# Minibinder design against TPD1 protein homolog 1-like

Target, TPD1 protein homolog 1-like from rosids (possibly a single domain): MYHSFLLCFLSSIGSCTNRDISISQSRDSTSGIPQYIVQIVNTCVSGCPPSDIHLHCGWFASARIVNPRTFKRVSYDDCLVNGGKALKTSQAIRFTYSNSFMYPLVFKSAAFC

Starting minibinder: EEEEEEEEEELAFLEEQRANLFEILEILLEQYENSGGDEFDEDLLEEIEQVIFLINIANEELEELEQQ

Predicted starting complex, target first:
């Protein structure tokens, strides 16, 4: 009995956290308006994928439309990832935006199990 | 002095962001005119509205700083 609870407790130590959501950007083009490739990856190995993922996006905007089901502003400094759908283990969200500035995209919130 | 310098930097940053947002808005409006109003226009209109939303926020913040 207690050993089962200890195993469950140890499993939850490895539960998904914001550290398991990897956000990276790289510049793709130097001609005309700059283009940036954004990648958001869930690296959590637990069976409880994060959902309702929101990022701090500040003044983010794009001269090239980003698919709103992939990445969409919902308020100032609040952008929704994957339409709020859970991001499965090793699933990657990728999109490109065009702007003179690169905008930091930083974890804000998500639903974890 | 430090407060005044920070306010001048914030003002310059907001003005730069607003100018950039107007440039983006012009590019999006041109895309909207060229599209002829088909189904892709809904996503484009939403993006235009979001850029206008940000411009309005920048205007409000600039007005607050200029009144200080």
């Amino acid at each position: 009995m207690y050993h089962s609870f200890l195993l469950c407790f140890l499993s939850s130590i490895g539960s998904c956290t914001n550290r398991d959501i990897s956000i990276s950007q790289s510049r793709d083009s130097t001609s005309g308006i700059p283009q940036y490739i954004v990648q958001i990856v869930n690296t959590c190995v637990s069976g409880c994928p994060p959902s309702d993922i929101h990022l701090h996006c500040g003044w983010f905007a794009s001269a090239r439309i980003v698919n709103p089901r992939t990445f969409k502003r919902v308020s100032y400094d609040d952008c929704l990832v994957n339409g709020g759908k859970a991001l499965k283990t090793s699933q990657a969200i990728r999109f490109t935006y065009s702007n003179s500035f690169m905008y930091p995209l930083v974890f804000k919130s998500a639903a974890f199990c | 002095e430090e407060e005044e310098e920070e306010e001048e930097e914030e003002l310059a940053f907001l003005e730069e962001q607003r100018a950039n947002l107007f440039e983006i808005l012009e590019i999006l409006l041109e895309q909207y005119e060229n599209s002829g109003g088909d189904e892709f226009d809904e996503d484009l209109l939403e993006e235009i509205e979001q850029v206008i939303f940000l411009i309005n926020i920048a205007n409000e913040e600039l007005e607050e700083l200029e009144q200080q």

All structures and outcomes described here are computed predictions, and binding has not been measured.

1. The variant p.Leu28Phe + p.Glu46Lys ranks far lower than the starting design, which remains the template. In the template, binder Leu28 rests against target Ala63, and binder Glu46 forms a salt bridge with target Lys72. The variant cannot be placed reliably on the target. A bulkier ring may crowd Ala63, and the new lysine may repel Lys72, but the effects of the two substitutions cannot be separated.

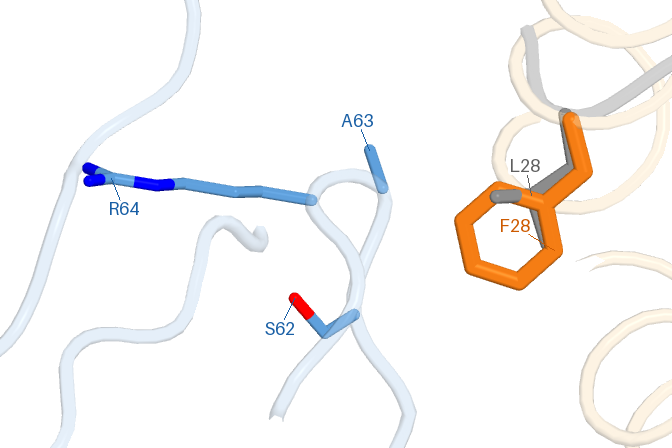
Binder p.Leu28Phe, overlaid on the template's pose near target Ser62, Ala63 and Arg64, with the old side chain in gray, the new one in orange and target residues in blue. Throughout, dashed lines are the polar contacts of just the one model drawn; the text goes by what most predictions agree on, which may be fewer bonds.

2. With p.Asn20His, the design is expected to be a much weaker binder. Asn20, on the binder's first helix, hydrogen-bonds to target Asn99 and Tyr103 and lies against target Phe101. With histidine there, no dependable binding mode emerges. The larger imidazole ring probably cannot reproduce the hydrogen-bonding geometry of the compact amide.

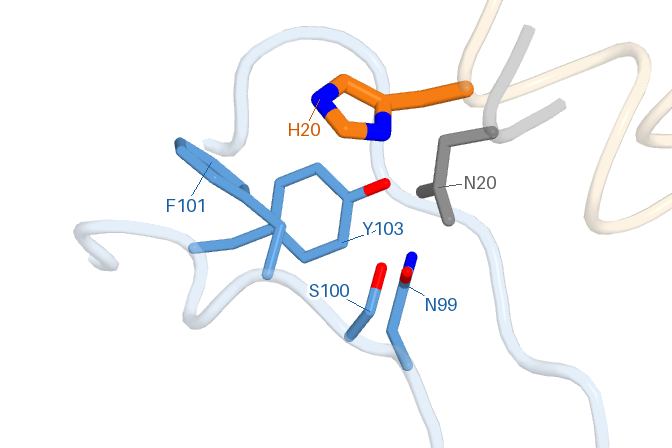
Binder p.Asn20His with target Asn99, Ser100, Phe101 and Tyr103.

3. Combining p.Leu28Met + p.Asp43Ser gives a variant that ranks far below the template. Before the change, binder Leu28 meets target Ala63, while Asp43 on the binder's second helix meets target Pro68. Afterwards the complex is too uncertain for contacts to be read. Methionine is more flexible than leucine, and serine is shorter than aspartate and uncharged, so either substitution could be responsible.

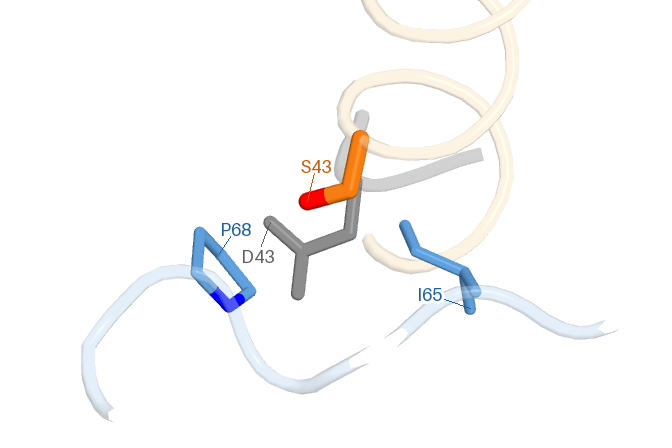
Binder p.Asp43Ser with target Ile65 and Pro68.

4. The single substitution p.Leu21His ranks far lower. Binder Leu21, on the first helix, lies against the indole ring of target Trp59, whereas the histidine variant has no well-defined position on the target. A likely reading is that a rigid, polar ring fits poorly where an aliphatic side chain covers a largely nonpolar surface.

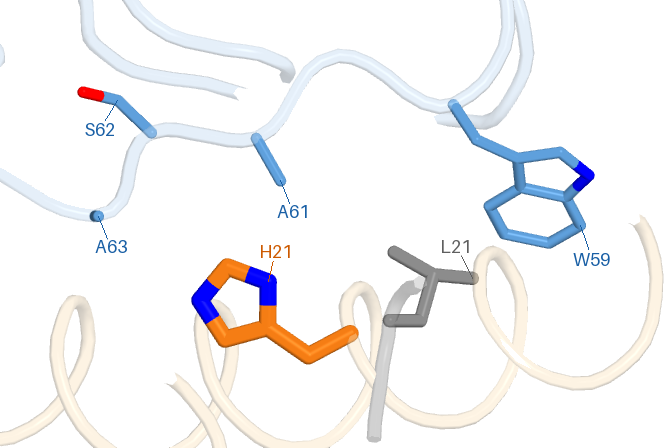
Binder p.Leu21His with target Trp59, Ala61, Ser62 and Ala63.

5. A much weaker binder is expected from p.Leu21Gln + p.Glu47Gly. In the template, binder Leu21 contacts target Trp59 and binder Glu47 only grazes target Ser62; the variant yields no trustworthy complex. The result agrees with a need for a nonpolar residue at binder position 21. Glycine could also destabilize the second helix, however, so glutamine cannot take all the blame.

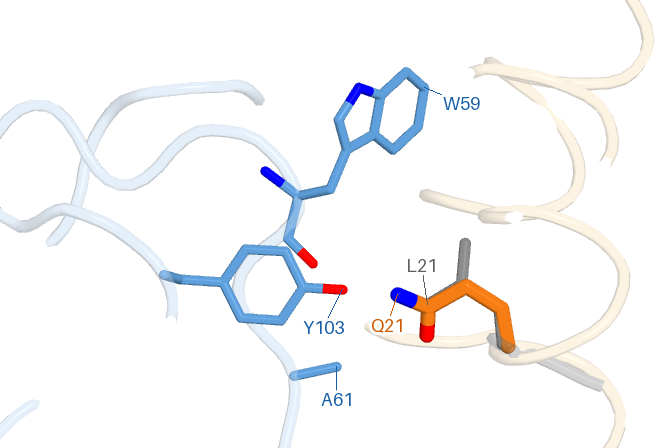
Binder p.Leu21Gln, overlaid on the template's pose near target Trp59, Ala61 and Tyr103.

6. The variant p.Phe13Tyr ranks higher and becomes the template. At this position on the binder's first helix, phenylalanine and tyrosine both sit against target Trp59. Tyrosine keeps the aromatic ring and adds a hydroxyl, which might suit a partly exposed site. It makes no new hydrogen bond to the target, though, and its contacts do not explain the gain.

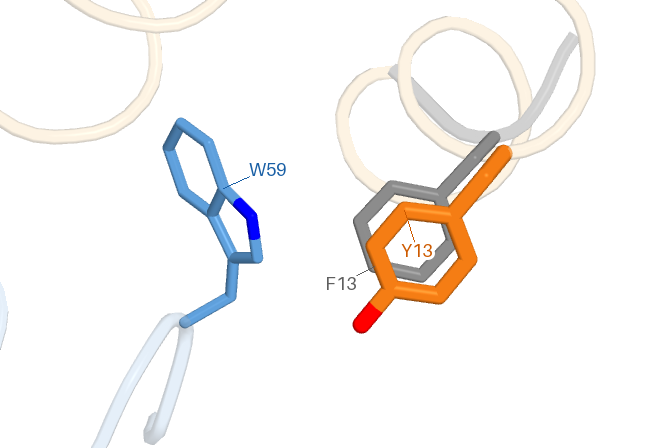
Binder p.Phe13Tyr with target Trp59.

7. Introducing p.Glu46Asp leaves the ranking about the same, and the template is kept. In the current template, binder Glu46 no longer has a persistent contact with the target, and the shorter aspartate only brushes target Lys72. Elsewhere, binder Phe40 loses the contact it has with target Ile65 in this template. Shortening a loosely engaged side chain while keeping its charge appears to matter little.

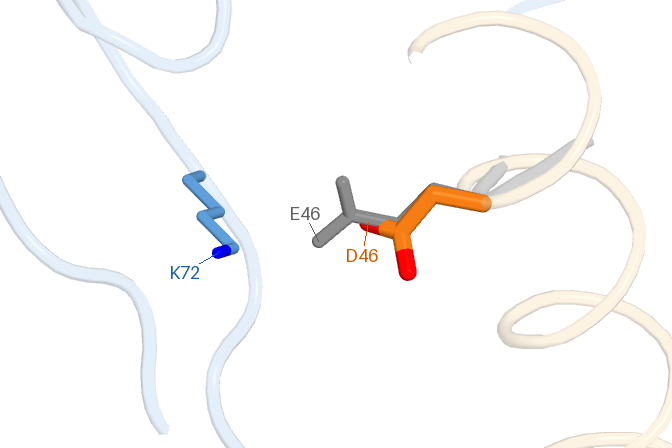
Binder p.Glu46Asp with target Lys72.

8. The pair p.Phe40Asp + p.Glu61Arg ranks about level with the template and is not carried forward. Binder Phe40 touches target Ile65, but aspartate finds no lasting partner. Farther along the second helix, binder Glu61 lies against target Trp59; arginine keeps that contact and also reaches target Tyr76, to which it hydrogen-bonds. A loss and a gain may cancel, or both may be minor.

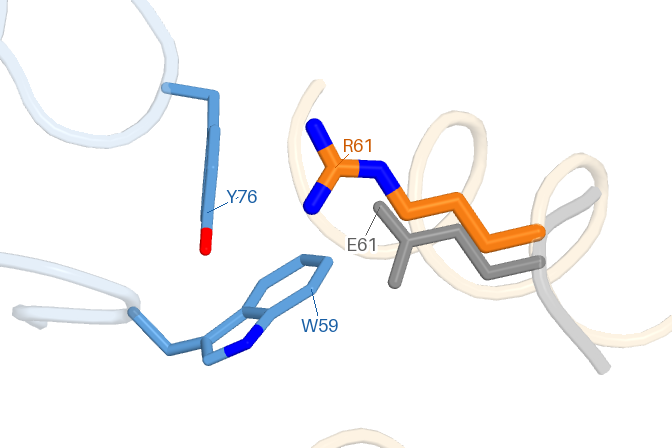
Binder p.Glu61Arg with target Trp59 and Tyr76.

9. On its own, p.Phe40Ile makes no appreciable difference to the ranking, so the template stands. Isoleucine is hydrophobic, but it does not maintain the contact between binder Phe40 and target Ile65. Since that loss has no evident cost, the contact is probably peripheral.

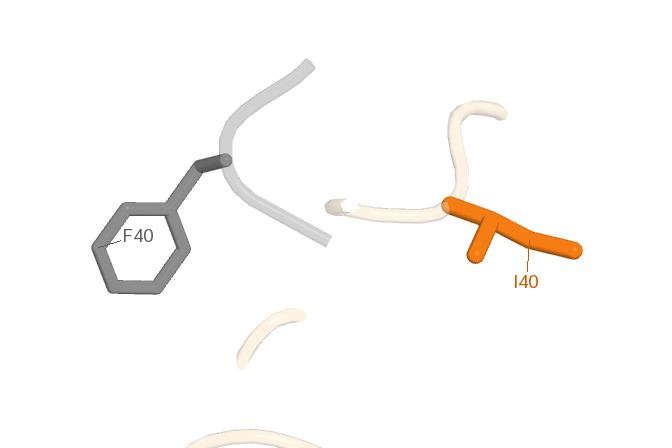
Binder p.Phe40Ile, with the template overlaid on the variant's pose and no target residue near enough to draw.

10. With p.Leu28Tyr + p.Leu54Trp, the design is expected to be a far weaker binder. In the template, binder Leu28 meets target Ala63, and binder Leu54 nestles against target Trp59 and Arg73. Once both become large aromatics, no reliable docked arrangement is found. Crowding is plausible at either site. Every variant that replaces Leu28 fares badly, but each also carries another substitution, so the role of Leu28 remains uncertain.

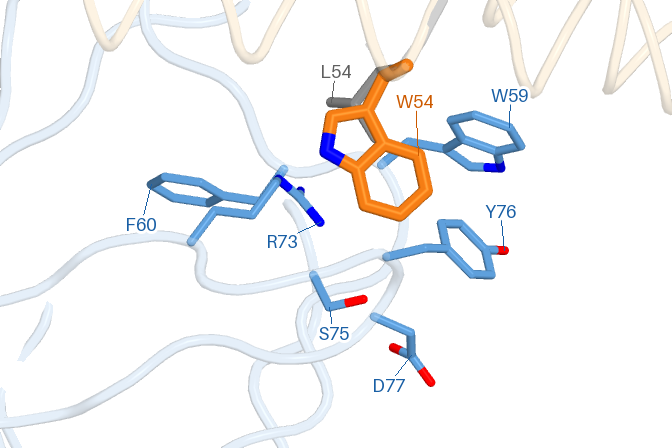
Binder p.Leu54Trp, overlaid on the template's pose among target residues including Trp59, Phe60, Arg73 and Tyr76.

11. The variant p.Tyr13Arg + p.Phe40Val ranks lower. Binder Tyr13 contacts target Trp59 and binder Phe40 contacts target Ile65, while neither replacement engages the target consistently. Because isoleucine is tolerated at position 40, losing the aromatic ring at position 13 is the likelier cause. That is an inference, as arginine is not tested there alone.

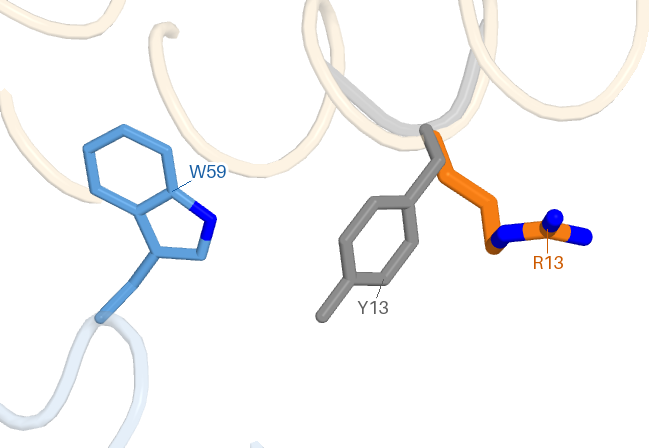
Binder p.Tyr13Arg with target Trp59.

12. For p.Asp43Tyr + p.Ile57Tyr, predicted binding is essentially unchanged, and neither substitution is kept. Binder Tyr43 retains the aspartate's contact with target Pro68 and also touches target Ile65. Binder Tyr57 lies against target Trp59 and Tyr76, just as isoleucine does. Meanwhile, binder Asn20 loses its hydrogen bond to target Tyr103. Both sites seem to have room for a ring, but the added bulk brings no net benefit.

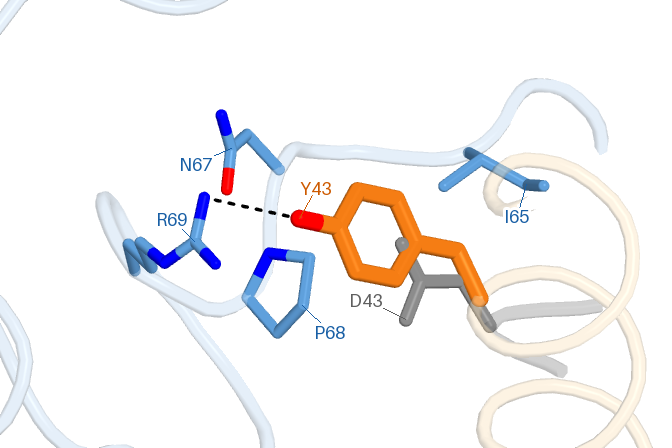
Binder p.Asp43Tyr with target Ile65, Asn67, Pro68 and Arg69.

13. Tested alone, p.Glu61Arg ranks about the same as the template, which stays in place. Binder Glu61 contacts target Trp59, whereas the arginine here leans on target Tyr76 and hydrogen-bonds to it. Trading one aromatic partner for another appears to be an even exchange, perhaps because an exposed hydrogen bond has to compete with water. This also suggests that both substitutions in variant 8 are close to neutral.

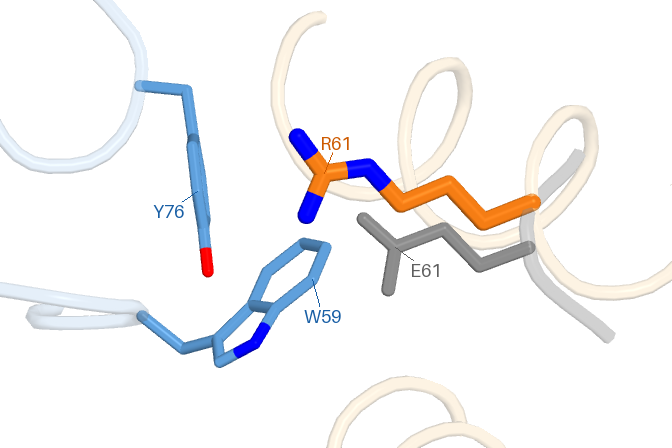
Binder p.Glu61Arg beside target Trp59 and Tyr76.

14. The combination p.Asn20His + p.Asp43Met ranks far lower. In the template, binder Asn20 hydrogen-bonds to target Asn99 and Tyr103 alongside Phe101, and binder Asp43 touches target Pro68. The variant's placement is too doubtful to assign contacts. Histidine at position 20 is enough to cause a similar drop in variant 2, making it the probable cause here; the effect of methionine is unknown.

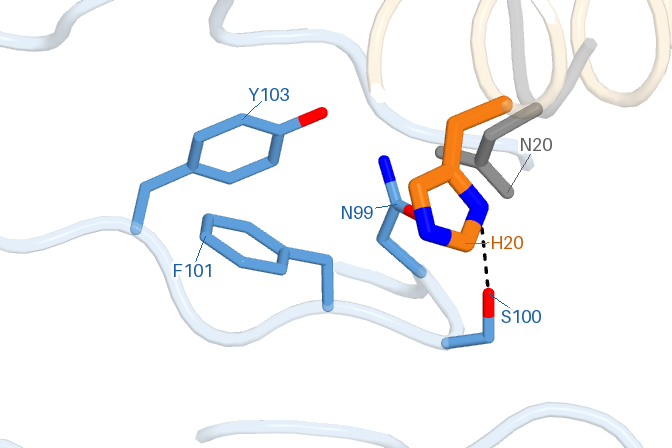
Binder p.Asn20His beside target Asn99, Ser100, Phe101 and Tyr103.

15. The substitution p.Ile24Val is expected to give a weaker binder. Ile24, on the binder's first helix, fits against target Ser62 and Ala63, while the smaller valine touches target Ala61 instead. Other contacts shift too: binder Gln17, Phe40 and Phe53 lose their packing against target Tyr103, Ile65 and Tyr76, respectively, and binder Leu54 gains contact with Tyr76. The extra carbon of isoleucine may help seat the whole binder against this loop of small residues.

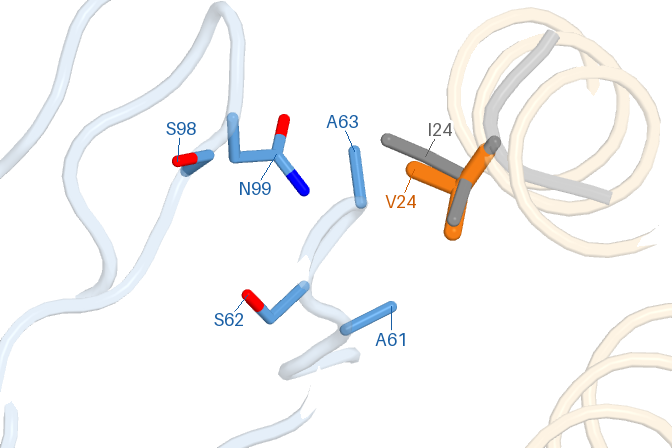
Binder p.Ile24Val with target Ala61, Ser62, Ala63, Ser98 and Asn99.

16. The variant p.Gln50Asp + p.Glu63Ala ranks higher and becomes the template. Gln50, on the binder's second helix, only skims target Arg73, whereas Asp50 forms a salt bridge with target Lys72. Binder position 63 has no stable target contact as either glutamate or alanine. Elsewhere, binder Glu47 gains a salt bridge with target Arg73, and binder Leu54 gains contact with target Tyr76. Binder Tyr13 and Leu21 lose their contacts with target Trp59, and binder Asn20 loses its hydrogen bond to target Tyr103. Better charge pairing with the target's basic strand plausibly outweighs these losses, although neither substitution is tested alone.

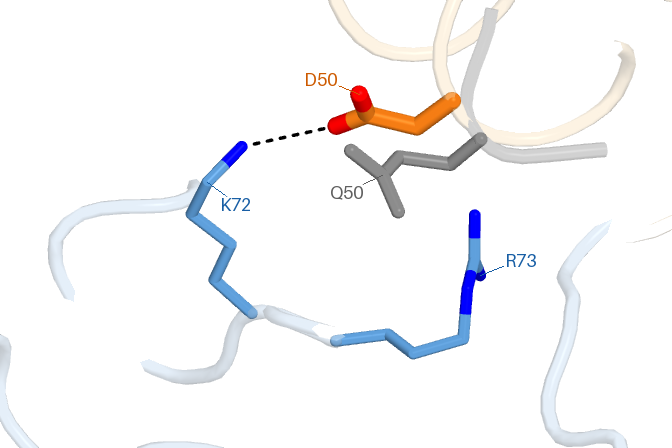
Binder p.Gln50Asp with target Lys72 and Arg73.

The best design overall is variant 16, which carries p.Phe13Tyr + p.Gln50Asp + p.Glu63Ala. It is expected to be a stronger binder than the starting design, and its interface is predicted with confidence.

Final sequence: EEEEEEEEEELAYLEEQRANLFEILEILLEQYENSGGDEFDEDLLEEIEDVIFLINIANEELAELEQQ

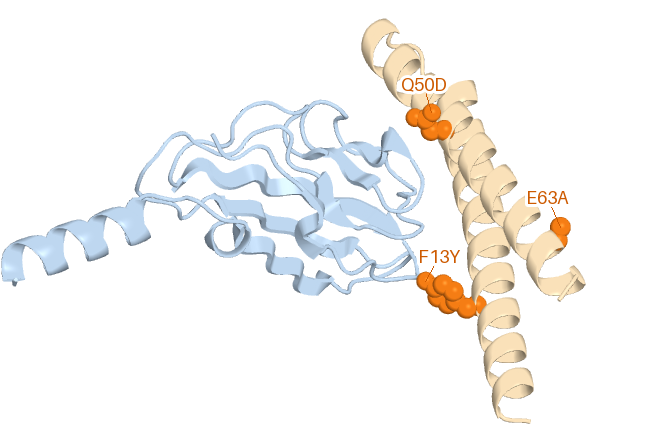
The final complex, with the target in pale blue, the binder in pale orange and the side chains changed by p.Phe13Tyr + p.Gln50Asp + p.Glu63Ala as orange spheres.

The predictions favor a binder that surrounds target Trp59 with mostly nonpolar side chains, supplied in the final design by Leu14, Leu54, Ile57 and Ala58, with Gln17 and Glu61 alongside. They also favor leucine at binder position 21 and tyrosine at position 13, although neither keeps its Trp59 contact in the final complex. Binder position 20 calls for the small amide of asparagine, which hydrogen-bonds to target Asn99 beside Phe101, while binder Gln17 hydrogen-bonds to target Tyr103. Against target Ser62 and Ala63, isoleucine is preferred to valine at binder position 24.

On the second helix, the predictions favor acidic side chains facing the target's basic residues: binder Asp43 pairs with target Arg69, binder Glu46 and Asp50 with target Lys72, and binder Glu47 with target Arg73. Binder positions 40, 43, 57 and 61 tolerate some substitutions in the earlier template without a gain. The changes to avoid are histidine at binder position 20, polar residues at 21 and a shorter side chain at 24. Replacing Leu28, or introducing Arg13, Lys46, Gly47 or Trp54 into the binder, also looks unfavorable, though that evidence comes only from paired substitutions.